Substitutions in a nanobody modelled against an HTH marR-type domain-containing protein

The target is an HTH marR-type domain-containing protein from Hyphomicrobiales, possibly a single domain of it: MVRREDTESDRVGDLAAGDFELFRHLPHLLRRAHFEAEALFPLVYGEEVTSRQLALLTAVGQRPGLSQSAVAQQIGIDLNTCSDLVARLVAKKLLRRERSQIDGRTYALHLAPKGGRAFEEGIEKAAAYRESVSRRLTPAEHERLVVLLRRLLGLESSKL

The starting nanobody, numbered sequentially rather than by an antibody scheme, is: QVQLVESGGGLVQAGGSLRLSCAASGYLDGVLIMGWFRQAPGKEREGVAAMEWEGDITLYADSVKGRFTISRDKGKNTVYLQMDSLKPEDTATYYCAAMKISDDDEVRVHWGQGTQVTVSS

Predicted starting complex, target first:
Amino acid sequence: MVRREDTESDRVGDLAAGDFELFRHLPHLLRRAHFEAEALFPLVYGEEVTSRQLALLTAVGQRPGLSQSAVAQQIGIDLNTCSDLVARLVAKKLLRRERSQIDGRTYALHLAPKGGRAFEEGIEKAAAYRESVSRRLTPAEHERLVVLLRRLLGLESSKL
Amino acid sequence: QVQLVESGGGLVQAGGSLRLSCAASGYLDGVLIMGWFRQAPGKEREGVAAMEWEGDITLYADSVKGRFTISRDKGKNTVYLQMDSLKPEDTATYYCAAMKISDDDEVRVHWGQGTQVTVSS
């Protein structure tokens, strides 16, 4: 007969204590890494634009004429948030929008001249920003992390 | 909220040194990075030096690398900027900044009032 002298509380306690490590939990690590990148952003780019605003300007600068829904999908935000962001950038004269030639109820997005300069400056500063974000990583580790994150996000074979 | 008070600014001759202090108080949970920015008249505010609040990594603008040193005293909740070999081009208002996670899961910059540094030739 198998012994059953181990108590139920010991097994439950060992399971709870031994199985979860917050600082090895990938969703937690992703959240932490995002906040650190956001904290570094103003050191490189200042406060003229937010990181989300720069991402939108970059998406439009690289693919002029994108719709608001296409931009929202590309930068990973919902359509209402994207609409608010576009409105603010138009008000700042960084972005302009035109009614779509295909569907007059949607907008095609283009950089305004001031937005073109912000986009170009953003590209020039990108290396310094990447280096600050990856400050604890070697170049090889940085590239491996990018590969793994693209795979995690389903971008491994993407033409984005 | 976080309150930041800078001190240590003043007038100094080129080649001289100053040490700036930034005393932080209030609710400091979620502070990720503390640092220094500067703004000269007619110019945009620019980052000068920063460091991790919980780590040891420091970052410097190229224009000050080798001349300025950032440090902290966690026991006093204070960040320092040692500025050596000062040049007239370093003349600016210097601002302490804290990059902090707020309650809405956004990172926000909290500013001090600034302290003037003037470097005479």

All structures and binding effects described here are computed predictions, and none has been measured.

Round 1 makes D105E in CDR3, which scores about level with the starting design. Binder D105 forms a salt bridge with target R31 and rests against target F35. The longer glutamate keeps the bridge but loses the contact with the ring, so the extra reach brings no evident benefit. The starting design remains the reference.

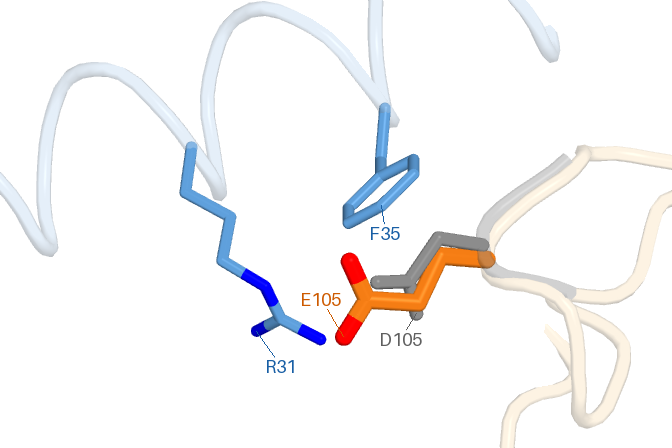
D105E is shown with target R31 and F35, with the old side chain in gray, the new one in orange and target residues in blue. In every panel, a dashed line is a polar contact in that particular model; the discussion ignores those that don't recur across predictions.

In round 2, I57Y in CDR2 is superior by the score and becomes the reference. The isoleucine lies against target R135 and R136, whereas the tyrosine lies against S132 and R135. Binder I33 and L59 also gain contact with target L43. A flat ring with a polar tip plausibly suits a surface of arginine and serine, and the closer packing around L43 may contribute.

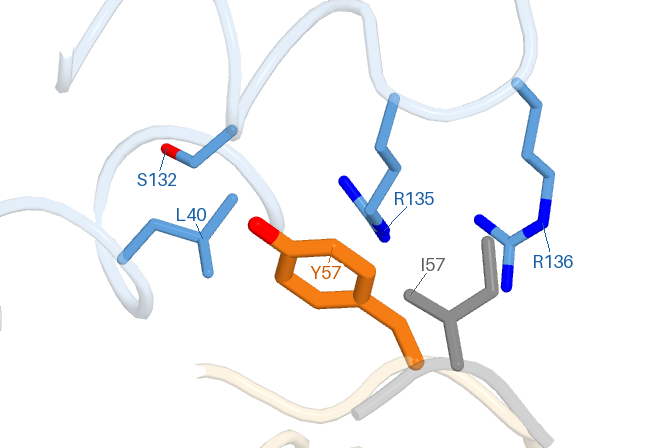
I57Y is shown with target L40, S132, R135 and R136.

Round 3 combines Y57R+I101T, and the pair is far inferior to the reference. Binder R57 brings a positive charge next to target R135 and R136, while binder L59 and V109 lose contact with target L43 and E47, respectively. In CDR3, T101 still touches target F35 but is more polar than isoleucine. Charge repulsion is a likely cost, although the two effects are not separated.

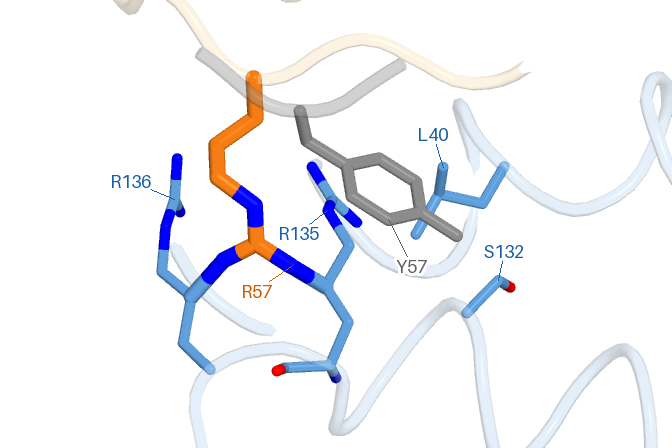
Y57R is shown with target L40, S132, R135 and R136.

W53Y in CDR2, tested in round 4, leaves the score essentially unchanged and is not kept. Neither aromatic residue makes a stable contact with the target. Binder V109 loses its contact with target E47, at no apparent cost.

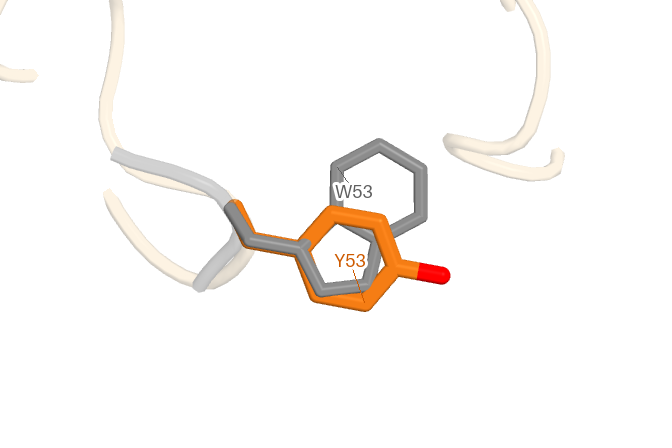
W53Y is shown, with no target residue near enough to draw.

Round 5 tests D105E+E106R in CDR3, which ties approximately with the reference and is set aside. Binder E105 now only grazes target R31 and F35. Binder E106 has just a marginal contact with target R52, and R106 has no persistent partner. Tolerance of both a weakened salt bridge and a charge reversal suggests that these charges contribute little to predicted binding.

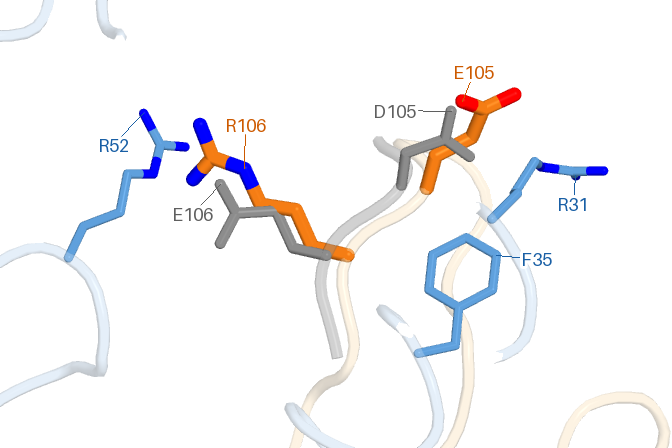
D105E+E106R is shown with target R31, F35 and R52.

The score is again about level for L32I, the CDR1 substitution of round 6, and the reference stands. Isoleucine keeps the leucine's contacts with target F35 and A39 and adds E36, while binder V109 loses target E47. This helical surface appears to accept either aliphatic shape.

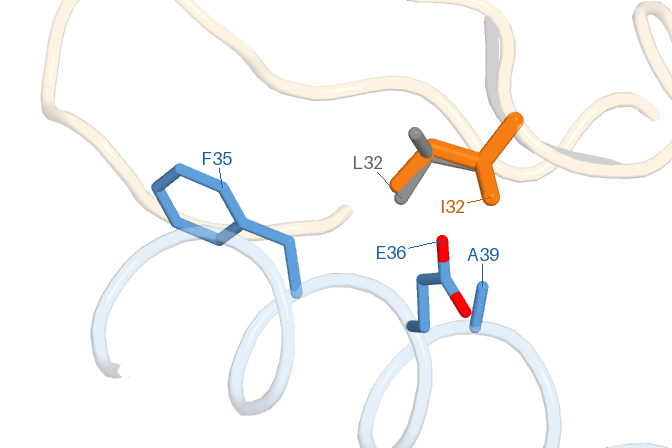
L32I is shown with target F35, E36 and A39.

Round 7 makes Y57A, which is inferior by the score and is discarded. Alanine only brushes target R135 and R136, where tyrosine covers S132 and R135. Binder L59 shifts from target L43 to S132. Since no charge is introduced, the loss probably reflects the missing ring and the altered packing beside it.

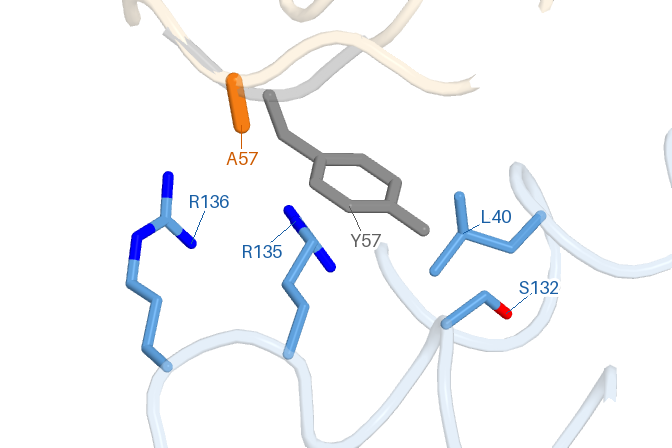
Y57A is shown with target L40, S132, R135 and R136.

In round 8, I33L+I101V proves superior, and both substitutions enter the reference. In CDR1, L33 retains target A39 and L40 but gives up the isoleucine's contact with L43. Binder V101 meets target F35 as I101 does, and binder V109 loses target E47. Both positions stay hydrophobic and may fit the helix more comfortably, but the contacts do not explain the gain, and neither substitution can be credited alone.

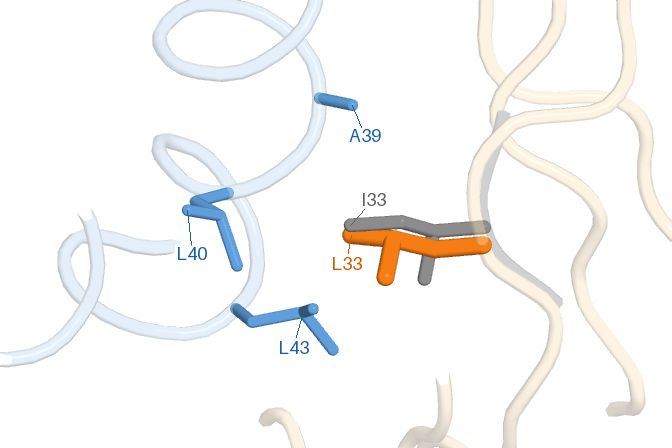
I33L is shown with target A39, L40 and L43.

Round 9 pairs L59E+V109L, with a score inferior to the reference, so neither is retained. In CDR2, E59 trades the leucine's nonpolar contact with target L43 for a hydrogen bond to S132, a residue that binder Y57 no longer touches. In CDR3, L109 keeps target P42 and adds E47. The hydrogen bond may be poor compensation for placing a charge near a hydrophobic patch, though L109 could share the cost.

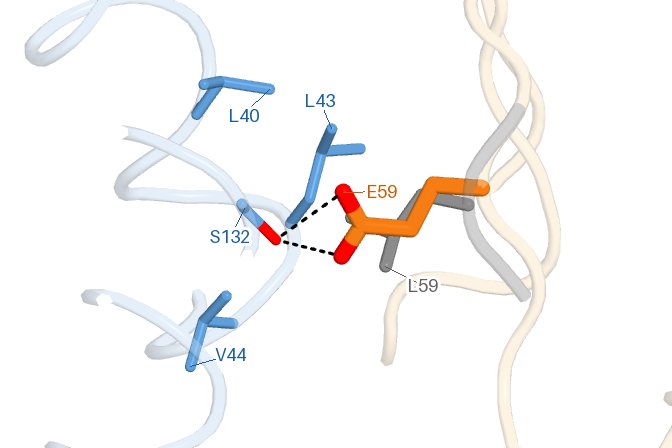
L59E is shown with target L40, L43, V44 and S132.

V31I in CDR1 makes no appreciable difference in round 10 and is not adopted. Neither side chain engages the target consistently, so the added carbon has nothing there to pack against.

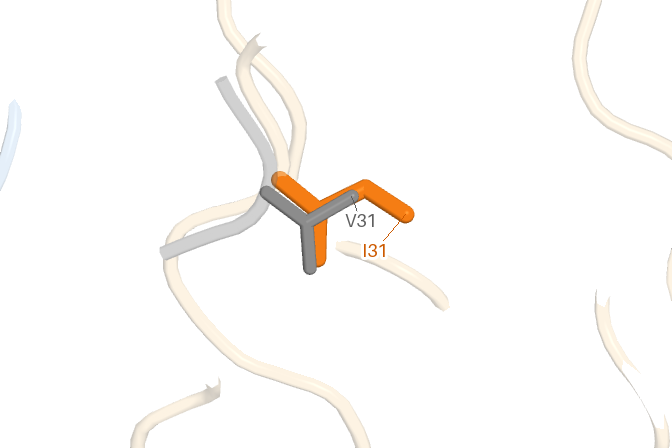
V31I is shown, with no target residue near enough to draw.

Round 11 introduces D105G+V107F in CDR3, which is far inferior by the score and is dropped. Binder G105 loses the salt bridge to target R31 and scarcely reaches F35. Binder F107 meets the same target residues as valine, F35, E38 and A39, with much more bulk. Binder L32 shifts from target A39 to E36, and framework R45 gains a salt bridge to target E47. Crowding at the helix is a plausible cause, but glycine may also loosen the loop, and neither is tested alone.

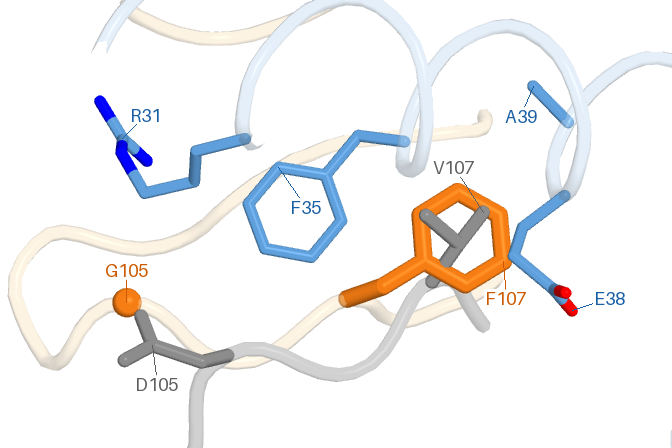
D105G+V107F is shown with target R31, F35, E38 and A39.

In round 12, V109I gives a superior score and is carried forward. Both residues contact target P42, and the salt bridge between binder R45 and target E47 appears. Isoleucine keeps valine's branching and may cover the proline more fully. The bridge may help too, although its presence in round 11 shows that it does not ensure a gain.

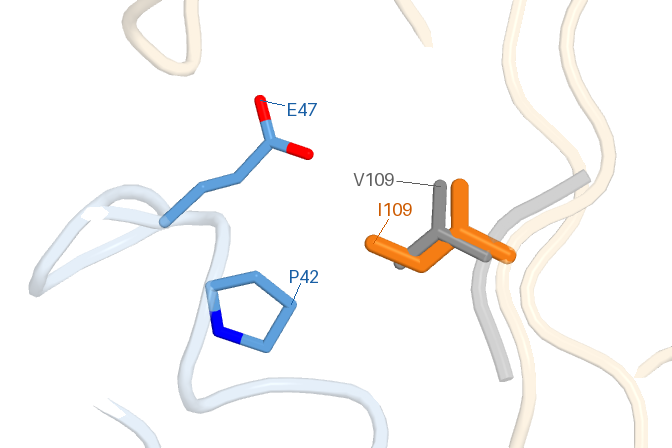
V109I is shown with target P42 and E47.

Round 13 makes Y57V, and the result is far inferior, leaving the reference in place. Valine touches target R135 but not S132. Binder L59 loses target L43, and binder R45 loses its bridge to target E47. The L43 contact disappears with every tested replacement of Y57, suggesting that the tyrosine supports packing beyond its own neighbours.

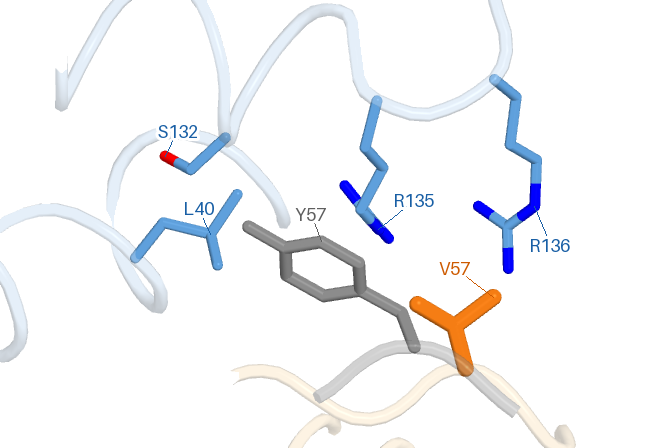
Y57V is shown with target L40, S132, R135 and R136.

Round 14 applies W53Y to the updated reference, scores about the same and is not kept. Position 53 still has no lasting target contact. Binder E52 is no longer close to the like charge of target E36, but this brings no clear gain.

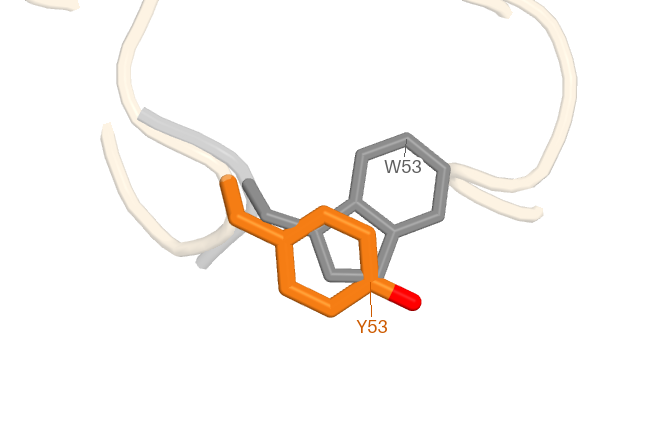
W53Y is shown, with no target residue close enough to appear.

E54D in CDR2, examined in round 15, is likewise neutral by the score, and the reference is unchanged. The shorter side chain preserves the charge, and neither form contacts the target steadily.

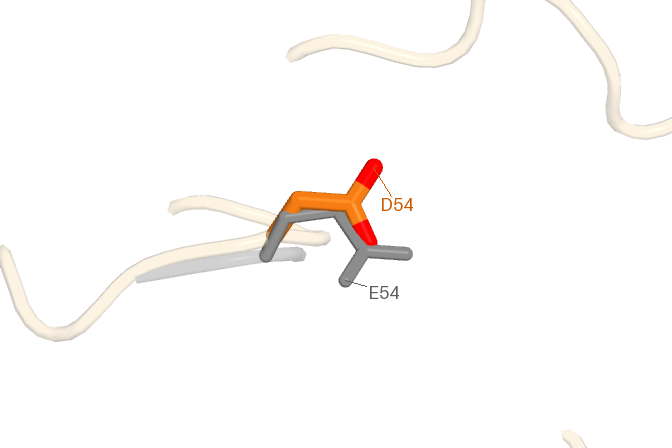
E54D is shown, with no target residue near enough to draw.

Round 16 combines L32F+L33E in CDR1, which is far inferior and is not carried forward. The two leucines cover target F35, A39 and L40 in the reference, but the variant cannot be placed reliably, so its contacts are unknown. A charge facing this nonpolar surface, a bulkier ring beside it, or both could be responsible.

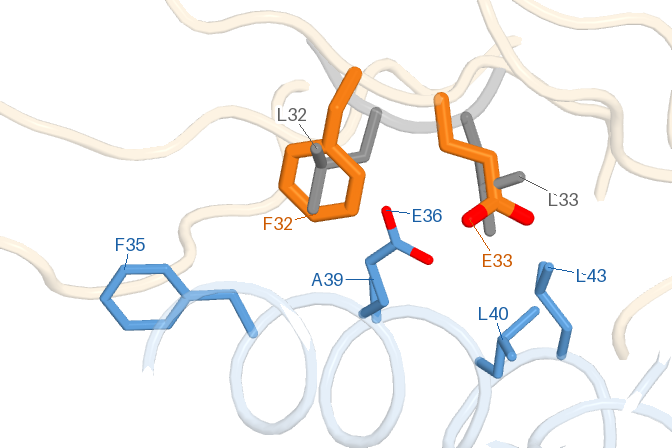
L32F+L33E is shown with target F35, E36, A39, L40 and L43.

The best design is the reference from round 12, carrying I33L+I57Y+I101V+V109I. It is far superior to the starting design by the score, and its predicted interface is of moderate confidence. Its sequence is: QVQLVESGGGLVQAGGSLRLSCAASGYLDGVLLMGWFRQAPGKEREGVAAMEWEGDYTLYADSVKGRFTISRDKGKNTVYLQMDSLKPEDTATYYCAAMKVSDDDEVRIHWGQGTQVTVSS

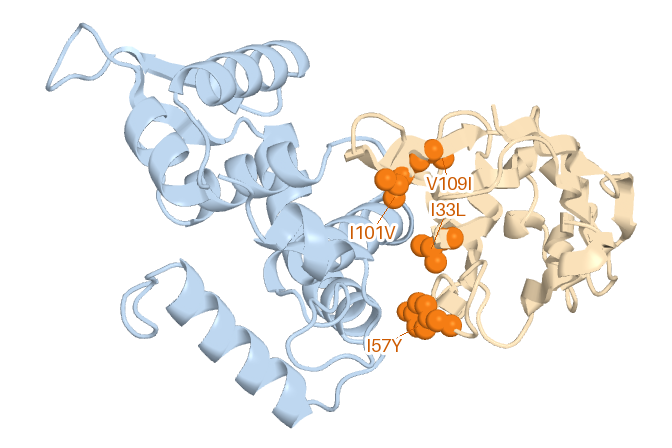
The final complex is shown with the target in pale blue, the binder in pale orange and side chains that differ from the start as orange spheres.

For this target, the predictions favor a hydrophobic surface over the helical residues F35, A39, L40, P42 and L43. Aliphatic side chains of moderate size supply most of it: leucine or isoleucine at binder position 32, leucine at 33 together with valine at 101, leucine at 59, valine at 107 and isoleucine at 109. Tyrosine at binder position 57, against target S132 and R135, is the best supported single preference. Binder F37, A50, M99 and W111 also make contact, and binder E52 pairs with target R135 and R136, but these positions are never varied. Binder R45 and D105 bridge to target E47 and R31, with uncertain benefit, while binder positions 31, 53, 54 and 106 tolerate the substitutions tried.

The predictions disfavor small aliphatic residues at binder position 57. With less certainty, because the evidence comes from paired substitutions, they also argue against a positive charge at 57, acidic residues at 33 or 59, threonine at 101, glycine at 105 and bulky rings at 32 or 107.